The binder, a nanobody, covers a mostly helical face of a PadR-like family transcriptional regulator from Deinococcus, along with the strands and loop beside it. This surface mixes aromatic and aliphatic side chains with several arginines.

Target sequence: MPPRMTPQTIAVLLALAQDFDHDHYGFDLLRQTGLQSGTVYPALIRLETHGLVRHFWEEIDPTQAGRPRRRLYRLTASGIELARQLQGRQTGQGVGALA

Starting nanobody: DVQLVESGGGLVQPGGSLRLSCAYSGSSFRILRIDWYRQAPGKERELVAGIILDDDIYADSTNYADSVKGRFTISRDSAKNTVYLQMNSLKPEDTAVYYCNAFAVEDDEEYDYWGQGTQVTVSS

This is the structural model for those sequences.
């Protein structure tokens, strides 16, 4: 089943694509897109369900850090390819803010 | 907080069946999905099956690891706030501690909640 590519989901994908060589916290994506958590995290799940994003847990000891481990997100190869296609189509009509 | 209570693990012969249950609670959190993971001795914890709970995503959409497709079924009973993992045609390779995981959002924070794990042993 193809992913729903709402403008908000595209904005999350493109935020990850701006720095696809690094893992991203969800809260960094909130700041980058200006979207609410109730939009960003469901978008990440949609993208992951379709093989465009994957997550990892950060490598911290929760006891020493005093907090639980958070998810980190990165594009898959398929996610990078789709982002490149969408960036080629966004001439003059951006979806969400990309710095 | 989200609380997870797991049950249903045990010892079973190859070819047998078990049903694991993950009862979840937590009125202030939006649970987006629940997953079952497993960890065998000396191996990394791996995803077995997941189900999306959230109405703004593909609610009730499921996914499975290739190693369990056709044998395991994840489902939910929203009236009981419980997710099930029906495990059929069990193999010795399925022996592991099985963990329930809930991914939830509150305010601007994301949380992963985990159960304590339940042992599944498949042995003749």
């Amino acid at each position: 089943m193809p992913p729903r590519m709402t403008p908000q989901t595209i904005a999350v994908l493109l935020a990850l694509a701006q720095d696809f060589d690094h893992d991203h916290y969800g809260f960094d994506l909130l700041r980058q897109t200006g979207l609410q958590s109730g939009t960003v995290y469901p978008a990440l799940i949609r993208l992951e369900t379709h093989g465009l994003v994957r997550h990892f847990w950060e490598e911290i000891d929760p006891t020493q850090a005093g907090r639980p481990r958070r998810r980190l997100y990165r594009l898959t190869a398929s996610g990078i390819e789709l982002a490149r296609q969408l960036q080629g189509r966004q001439t003059g009509q951006g979806v969400g803010a990309l710095a | 907080d989200v609380q997870l209570v797991e049950s249903g693990g045990g010892l079973v012969q190859p070819g047998g069946s078990l049903r694991l249950s993950c009862a979840y609670s937590g009125s202030s959190f939006r649970i987006l999905r629940i997953d079952w993971y497993r960890q065998a001795p000396g191996k990394e914890r791996e995803l077995v099956a997941g189900i999306i709970l959230d109405d703004d995503i593909y609610a009730d959409s499921t996914n499975y690891a290739d190693s369990v497709k056709g044998r395991f079924t994840i489902s939910r009973d929203s009236a009981k706030n419980t997710v099930y993992l029906q495990m059929n045609s069990l193999k010795p390779e399925d022996t592991a501690v099985y963990y329930c995981n809930a991914f939830a959002v509150e305010d601007d924070e994301e949380y992963d909640y985990w159960g304590q794990g339940t042992q599944v042993t498949v042995s003749s």

Residues are numbered sequentially along each chain, without an antibody numbering scheme. All structures are modelled, and every effect on binding is a computed judgement of the interface, not a measurement.

At the start, the binder's L32 (CDR1), I57 (CDR2) and F103 (CDR3) gather around target I45, while more of CDR3 reaches target Y41, W57 and R71. Every substitution is in the binder. Each mutant is built on and compared with the baseline, the best design so far.

## Mutant 1

Y58→R with E110→M is predicted to bind much more weakly than the starting design. In CDR2, Y58 had touched target M1, and in CDR3, E110 had lain against target Y41 and hydrogen-bonded to it. Methionine cannot keep that bond, and arginine adds positive charge near an arginine-rich surface. Either could hurt, but the mutant has no reliable placement to inspect.

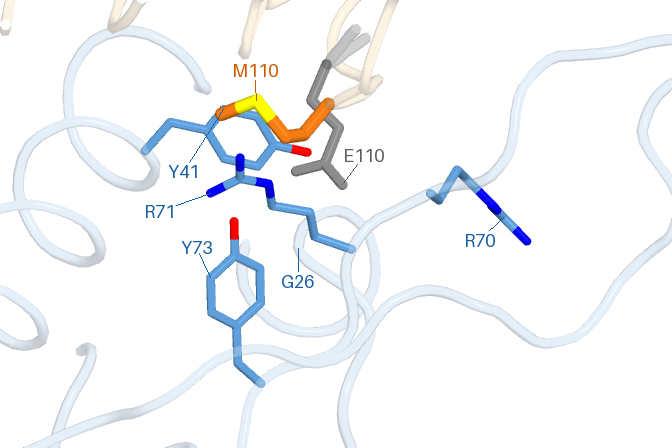
E110→M near target Y41, R71 and Y73, with the old side chain gray, the new one orange and target residues blue. Each close-up shows one of several predicted models, with close polar atoms joined by dashes; only those that persist from model to model count as bonds in the text.

## Mutant 2

D56→S with E109→D is predicted to bind more tightly. Position 56 in CDR2 hydrogen-bonds to target R46 through its backbone, so serine keeps the link. In CDR3, E109 only grazed target R70, whereas the shorter aspartate forms a salt bridge with it, a plausible source of the gain. Binder Y58 also picks up target T49. Both substitutions enter the baseline.

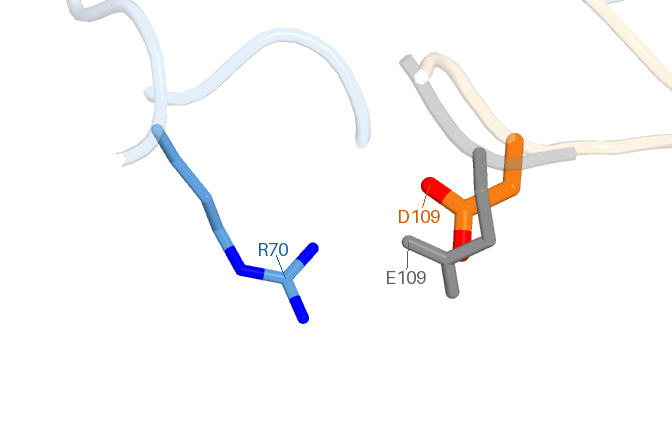
E109→D beside target R70.

## Mutant 3

Combining Y58→S, D109→T and D112→Q gives a design predicted to bind far more weakly, with no dependable pose. Y58 had contacted target R46, T49 and H50, while D109 and D112 in CDR3 had paired with target R70 and R71. Neutral replacements cannot form those salt bridges, and serine lacks the ring's reach.

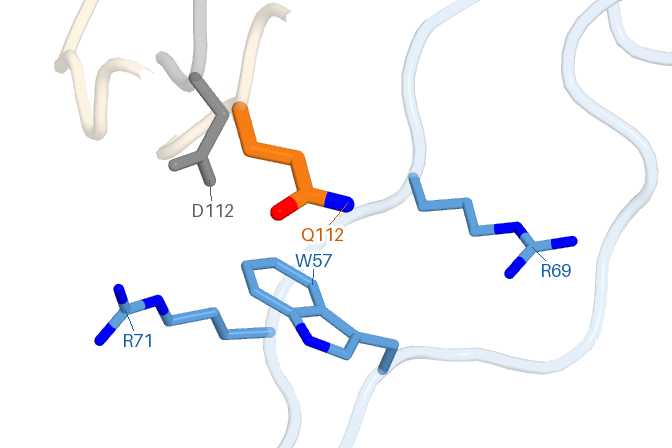
D112→Q among target W57, R69 and R71.

## Mutant 4

With L32→M, I57→T and E110→Y, predicted binding is much weaker and the docking uncertain. L32 and I57 had both covered target P42 and I45, with L32 and E110 resting against target Y41. Threonine brings a hydroxyl to a greasy patch and tyrosine adds bulk, though neither can be singled out.

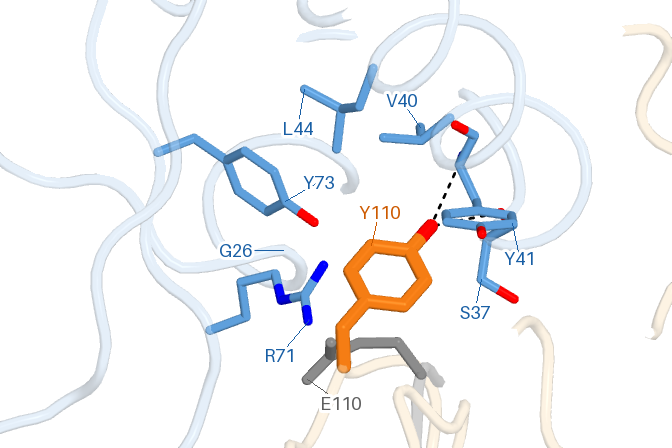
E110→Y near target S37, Y41 and Y73.

## Mutant 5

F103→L, V105→F and Y111→F, all in CDR3, are together predicted to bind more tightly. L103 keeps target I45 and R71 but gives up Y41. Where valine reached only target Y41, F105 also spreads over S37 and G38; glycine's lack of a side chain probably leaves room for the ring. F111 lies along target R67, P68 and R70, where tyrosine had no lasting contact.

Elsewhere, binder D108 gains target L30 and a backbone hydrogen bond to Y41, binder Y37 meets target W57, and binder R33 leaves target I45. All three substitutions carry forward.

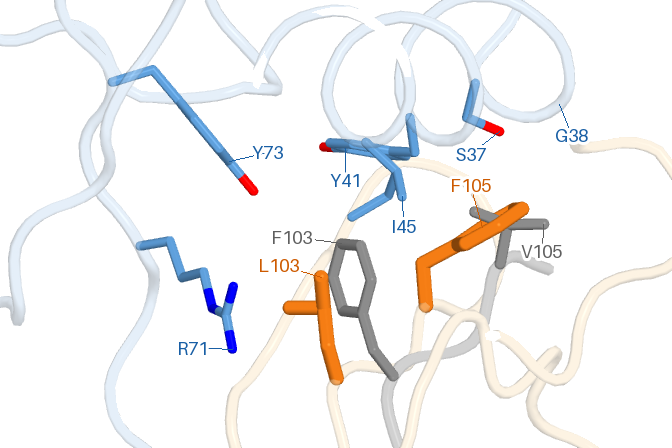
F103→L and V105→F around target S37, G38, Y41 and I45.

## Mutant 6

I57→V, L103→I and E110→T are predicted to bind much more weakly as a set. I57 and L103 had shared target I45, and E110 had touched target Y41 and hydrogen-bonded to Y73. The two hydrophobic swaps look mild, but they alter length or branching, which may matter in a close fit. No trustworthy pose emerges to test that idea.

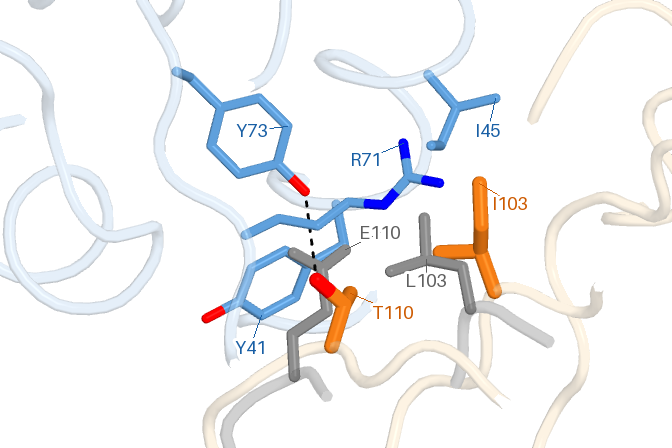
E110→T and L103→I near target Y41, I45, R71 and Y73.

## Mutant 7

The mutant carrying Y58→L, F111→G and D112→E is predicted to bind far more weakly and cannot be placed with confidence. Y58 had leaned on target R46. Glycine removes the ring along target R67, P68 and R70. Glutamate keeps the charge but lengthens a residue that had fitted against target W57 and R71, with a backbone-to-backbone hydrogen bond to R69.

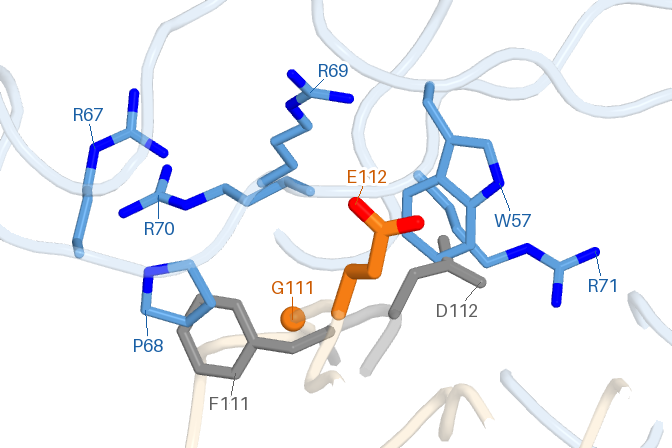
D112→E and F111→G by target W57 and the R67 to R71 stretch.

## Mutant 8

Y58→I, D109→Y and D112→Q also yield a design predicted to bind much more weakly, without a settled position on the target. As in mutant 3, the acids paired with target R70 and R71 go together, and the tyrosine beside R46 is replaced. Lost charge pairing is a reasonable explanation for both results.

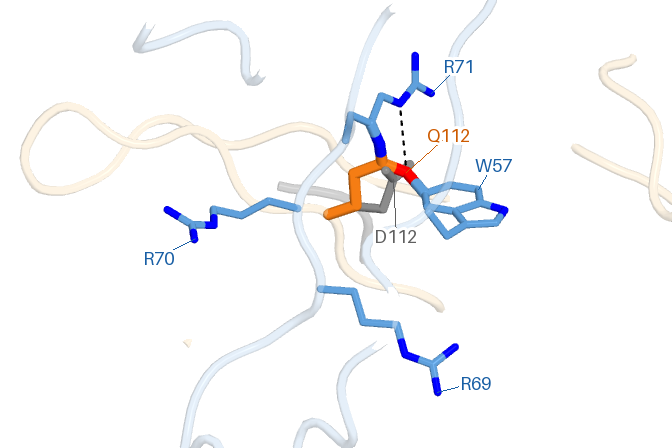
D112→Q near target W57, R69, R70 and R71.

## Mutant 9

Y58→D, L103→F and E110→S produce a design predicted to bind more tightly. D58 only brushes target R46, F103 holds target I45 and R71 as leucine did, and S110 stays against target Y41 without glutamate's hydrogen bond to Y73. Binder R33 regains target I45.

The contacts do not readily explain the gain, but they show that neither the ring at 58 nor the acid at 110 is essential here. This becomes the baseline.

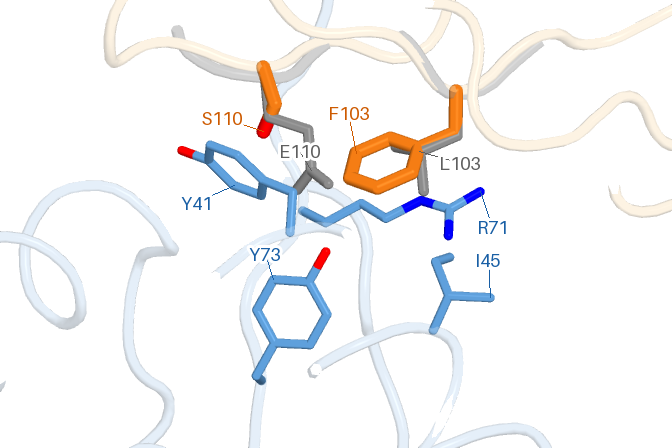
L103→F and E110→S among target Y41, I45, R71 and Y73.

## Mutant 10

Predicted binding is far weaker with F105→H and D109→G. Histidine reaches the same target residues as phenylalanine: S37, G38 and Y41. Glycine, however, gives up the salt bridge to target R70. Binder D108 also loses target L30 and Y41, and F111 loses R67. Despite some gains elsewhere, this suggests that the flexible glycine or the more polar ring unsettles CDR3.

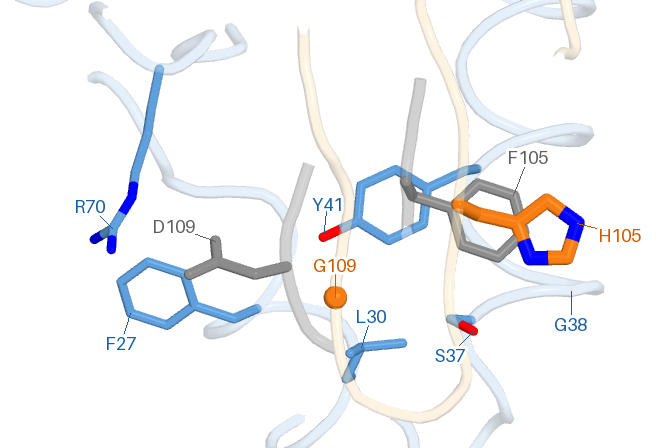
F105→H and D109→G with target L30, S37, G38, Y41 and R70.

## Mutant 11

F105→L, D109→E and S110→T leave the nanobody predicted to bind much more weakly. Leucine keeps target S37 and Y41 but misses G38, and threonine still touches Y41. Glutamate at 109 makes no persistent contact, echoing its poor engagement of target R70 before mutant 2. That salt bridge seems to depend on side-chain length as well as charge.

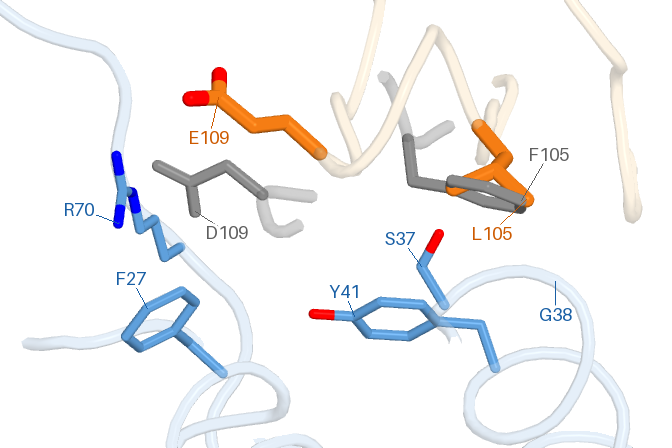
F105→L and D109→E with target S37, G38, Y41 and R70.

## Mutant 12

The pair S56→A and F111→V is predicted to bind far more weakly. Position 56 loses its backbone hydrogen bond to target R46, and valine fails to hold the target loop that F111 covered. Binder D108 slips from target L30 and Y41, and D112 loses its backbone bond to R69. The ring may therefore help position its neighbours, though alanine could share the blame.

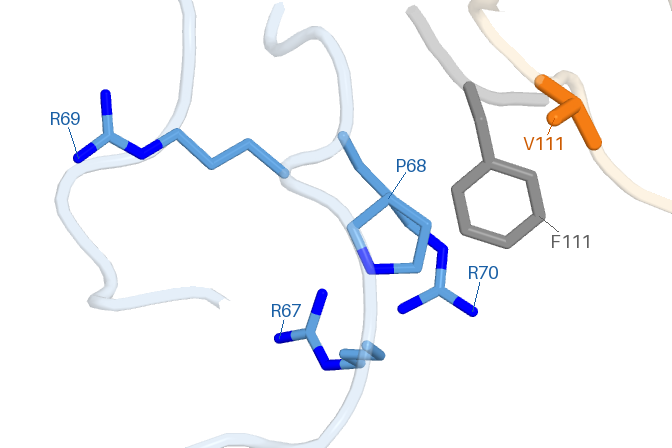
F111→V beside target R67, P68, R69 and R70.

## Mutant 13

For S56→Y, F105→N and S110→I, the prediction is much weaker binding and no credible pose. Larger residues replace the serines beside target R46 and Y41, while a small amide replaces the ring over S37, G38 and Y41. Crowding and lost nonpolar contact are both possible causes.

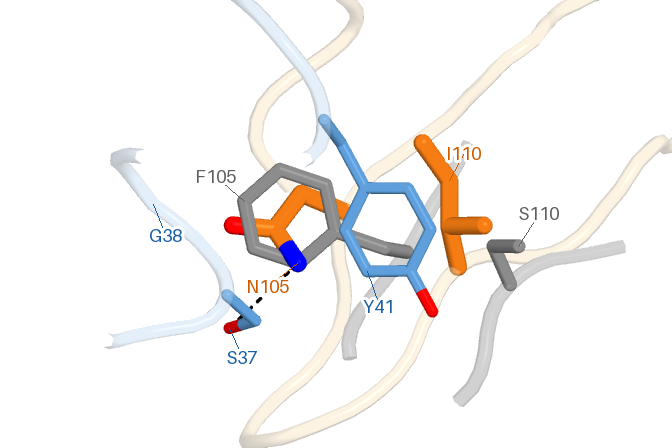
F105→N and S110→I near target S37, G38 and Y41.

## Mutant 14

F103→M, D112→S and Y113→T are jointly predicted to bind far more weakly, leaving the docking unresolved. F103 had contacted target I45 and R71, and Y113 target P68. D112 had linked target W57, R69 and R71. Serine cannot supply its salt bridge, and two aromatic surfaces disappear at the same time.

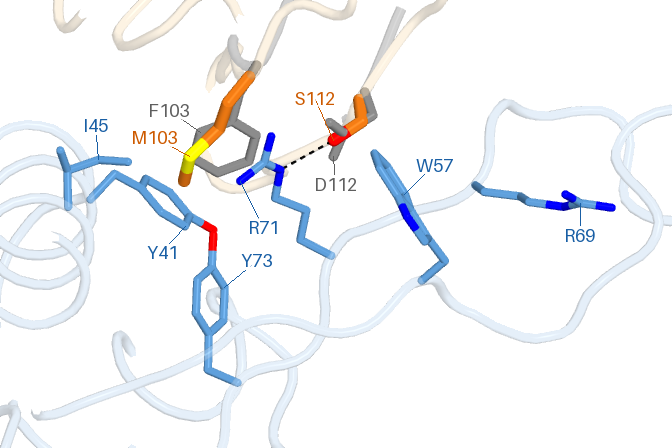
D112→S and F103→M near target I45, W57, R69 and R71.

## Mutant 15

A design with L32→F, F103→M and D108→E is predicted to bind much more weakly. L32 and F103 had shared target I45, and D108 had contacted target L30 and Y41. Each substitution preserves hydrophobicity or charge while changing shape, so poor fit is plausible, but the pose is too uncertain to show where.

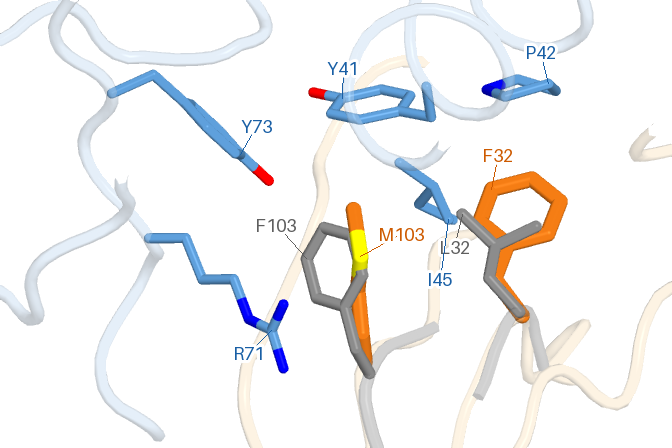
F103→M and L32→F around target Y41, P42 and I45.

## Mutant 16

L32→Q, S56→L and D112→S likewise give far weaker predicted binding, with no convincing placement. Glutamine puts a polar group where leucine covered target Y41 and I45, leucine enlarges the position bonded to R46, and serine again removes the charge facing R71. Their separate costs are unknown.

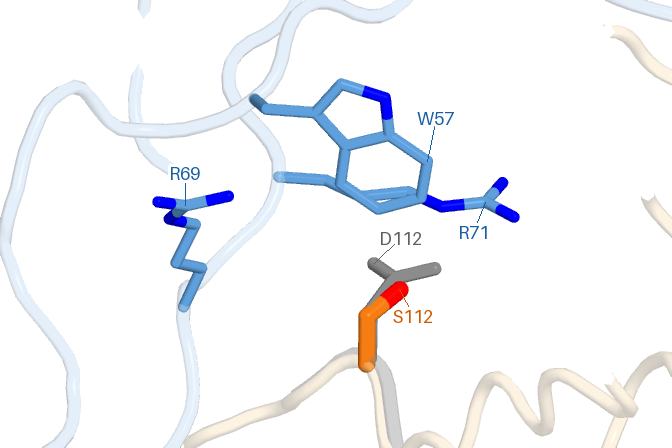
D112→S beside target W57, R69 and R71.

## Mutant 17

F105→I with F111→Y is predicted to bind more weakly. Isoleucine retains target S37 and Y41 but, like leucine earlier, misses G38. Tyrosine keeps all of phenylalanine's contacts with target R67, P68 and R70, and binder L32 gains target P42. Reduced coverage at 105 is the more visible explanation, although the added hydroxyl could contribute.

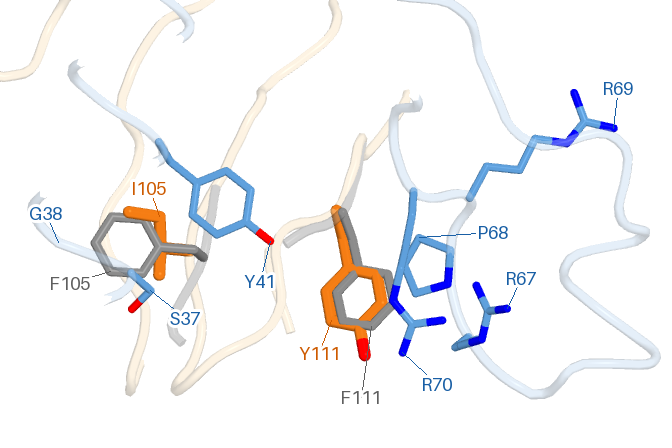
F111→Y and F105→I with target S37, G38, Y41, R67, P68 and R70.

## Mutant 18

With F103→V, S110→V and D112→Y, the nanobody is predicted to bind much more weakly and finds no reliable pose. Valine shortens the side chain spanning target I45 and R71, and a second valine replaces the serine against Y41. Tyrosine puts a bulky neutral ring where aspartate paired with R71, probably a poor exchange.

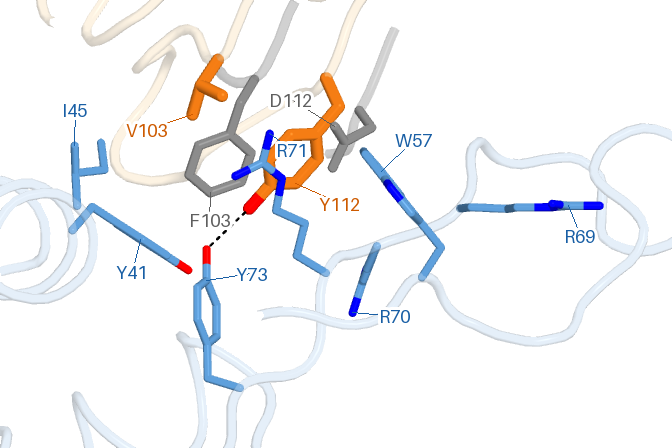
D112→Y and F103→V near target I45, W57 and R71.

## What the target favors

The best design overall is mutant 9, predicted to bind far more tightly than the start, with a confidently modelled interface. It carries D56→S, Y58→D, V105→F, E109→D, E110→S and Y111→F, with position 103 back at phenylalanine.

Final sequence: DVQLVESGGGLVQPGGSLRLSCAYSGSSFRILRIDWYRQAPGKERELVAGIILDDSIDADSTNYADSVKGRFTISRDSAKNTVYLQMNSLKPEDTAVYYCNAFAFEDDDSFDYWGQGTQVTVSS

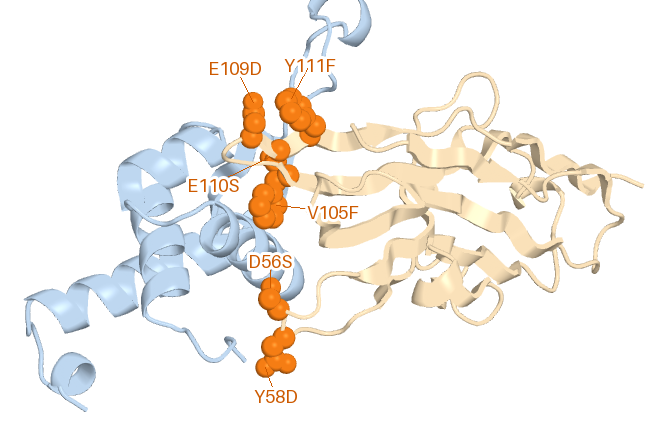
The whole final complex, with the target pale blue, the binder pale orange and side chains that differ from the start as orange spheres.

The predictions favor a hydrophobic cover for target Y41, P42 and I45, supplied by binder L32, I52, I57 and F103; leucine at 103 also appears in an improved design. They favor phenylalanine at 105, over target S37 and G38, and an aromatic ring at 111, along target R67, P68 and R70. Aspartates at 109 and 112 pair with target R70 and R71, while D108 holds target L30 and Y41. Serine suffices at 56 and 110, and position 58 needs no ring.

The predictions argue against neutralizing or lengthening those aspartates, shrinking the rings at 105 and 111, reshaping L32 or I57, and placing large hydrophobic residues at 56 or 110. Every mutant that replaces D112 loses its confident pose. Since substitutions always come in groups, these preferences are inferred from combinations, and none is established for a single residue.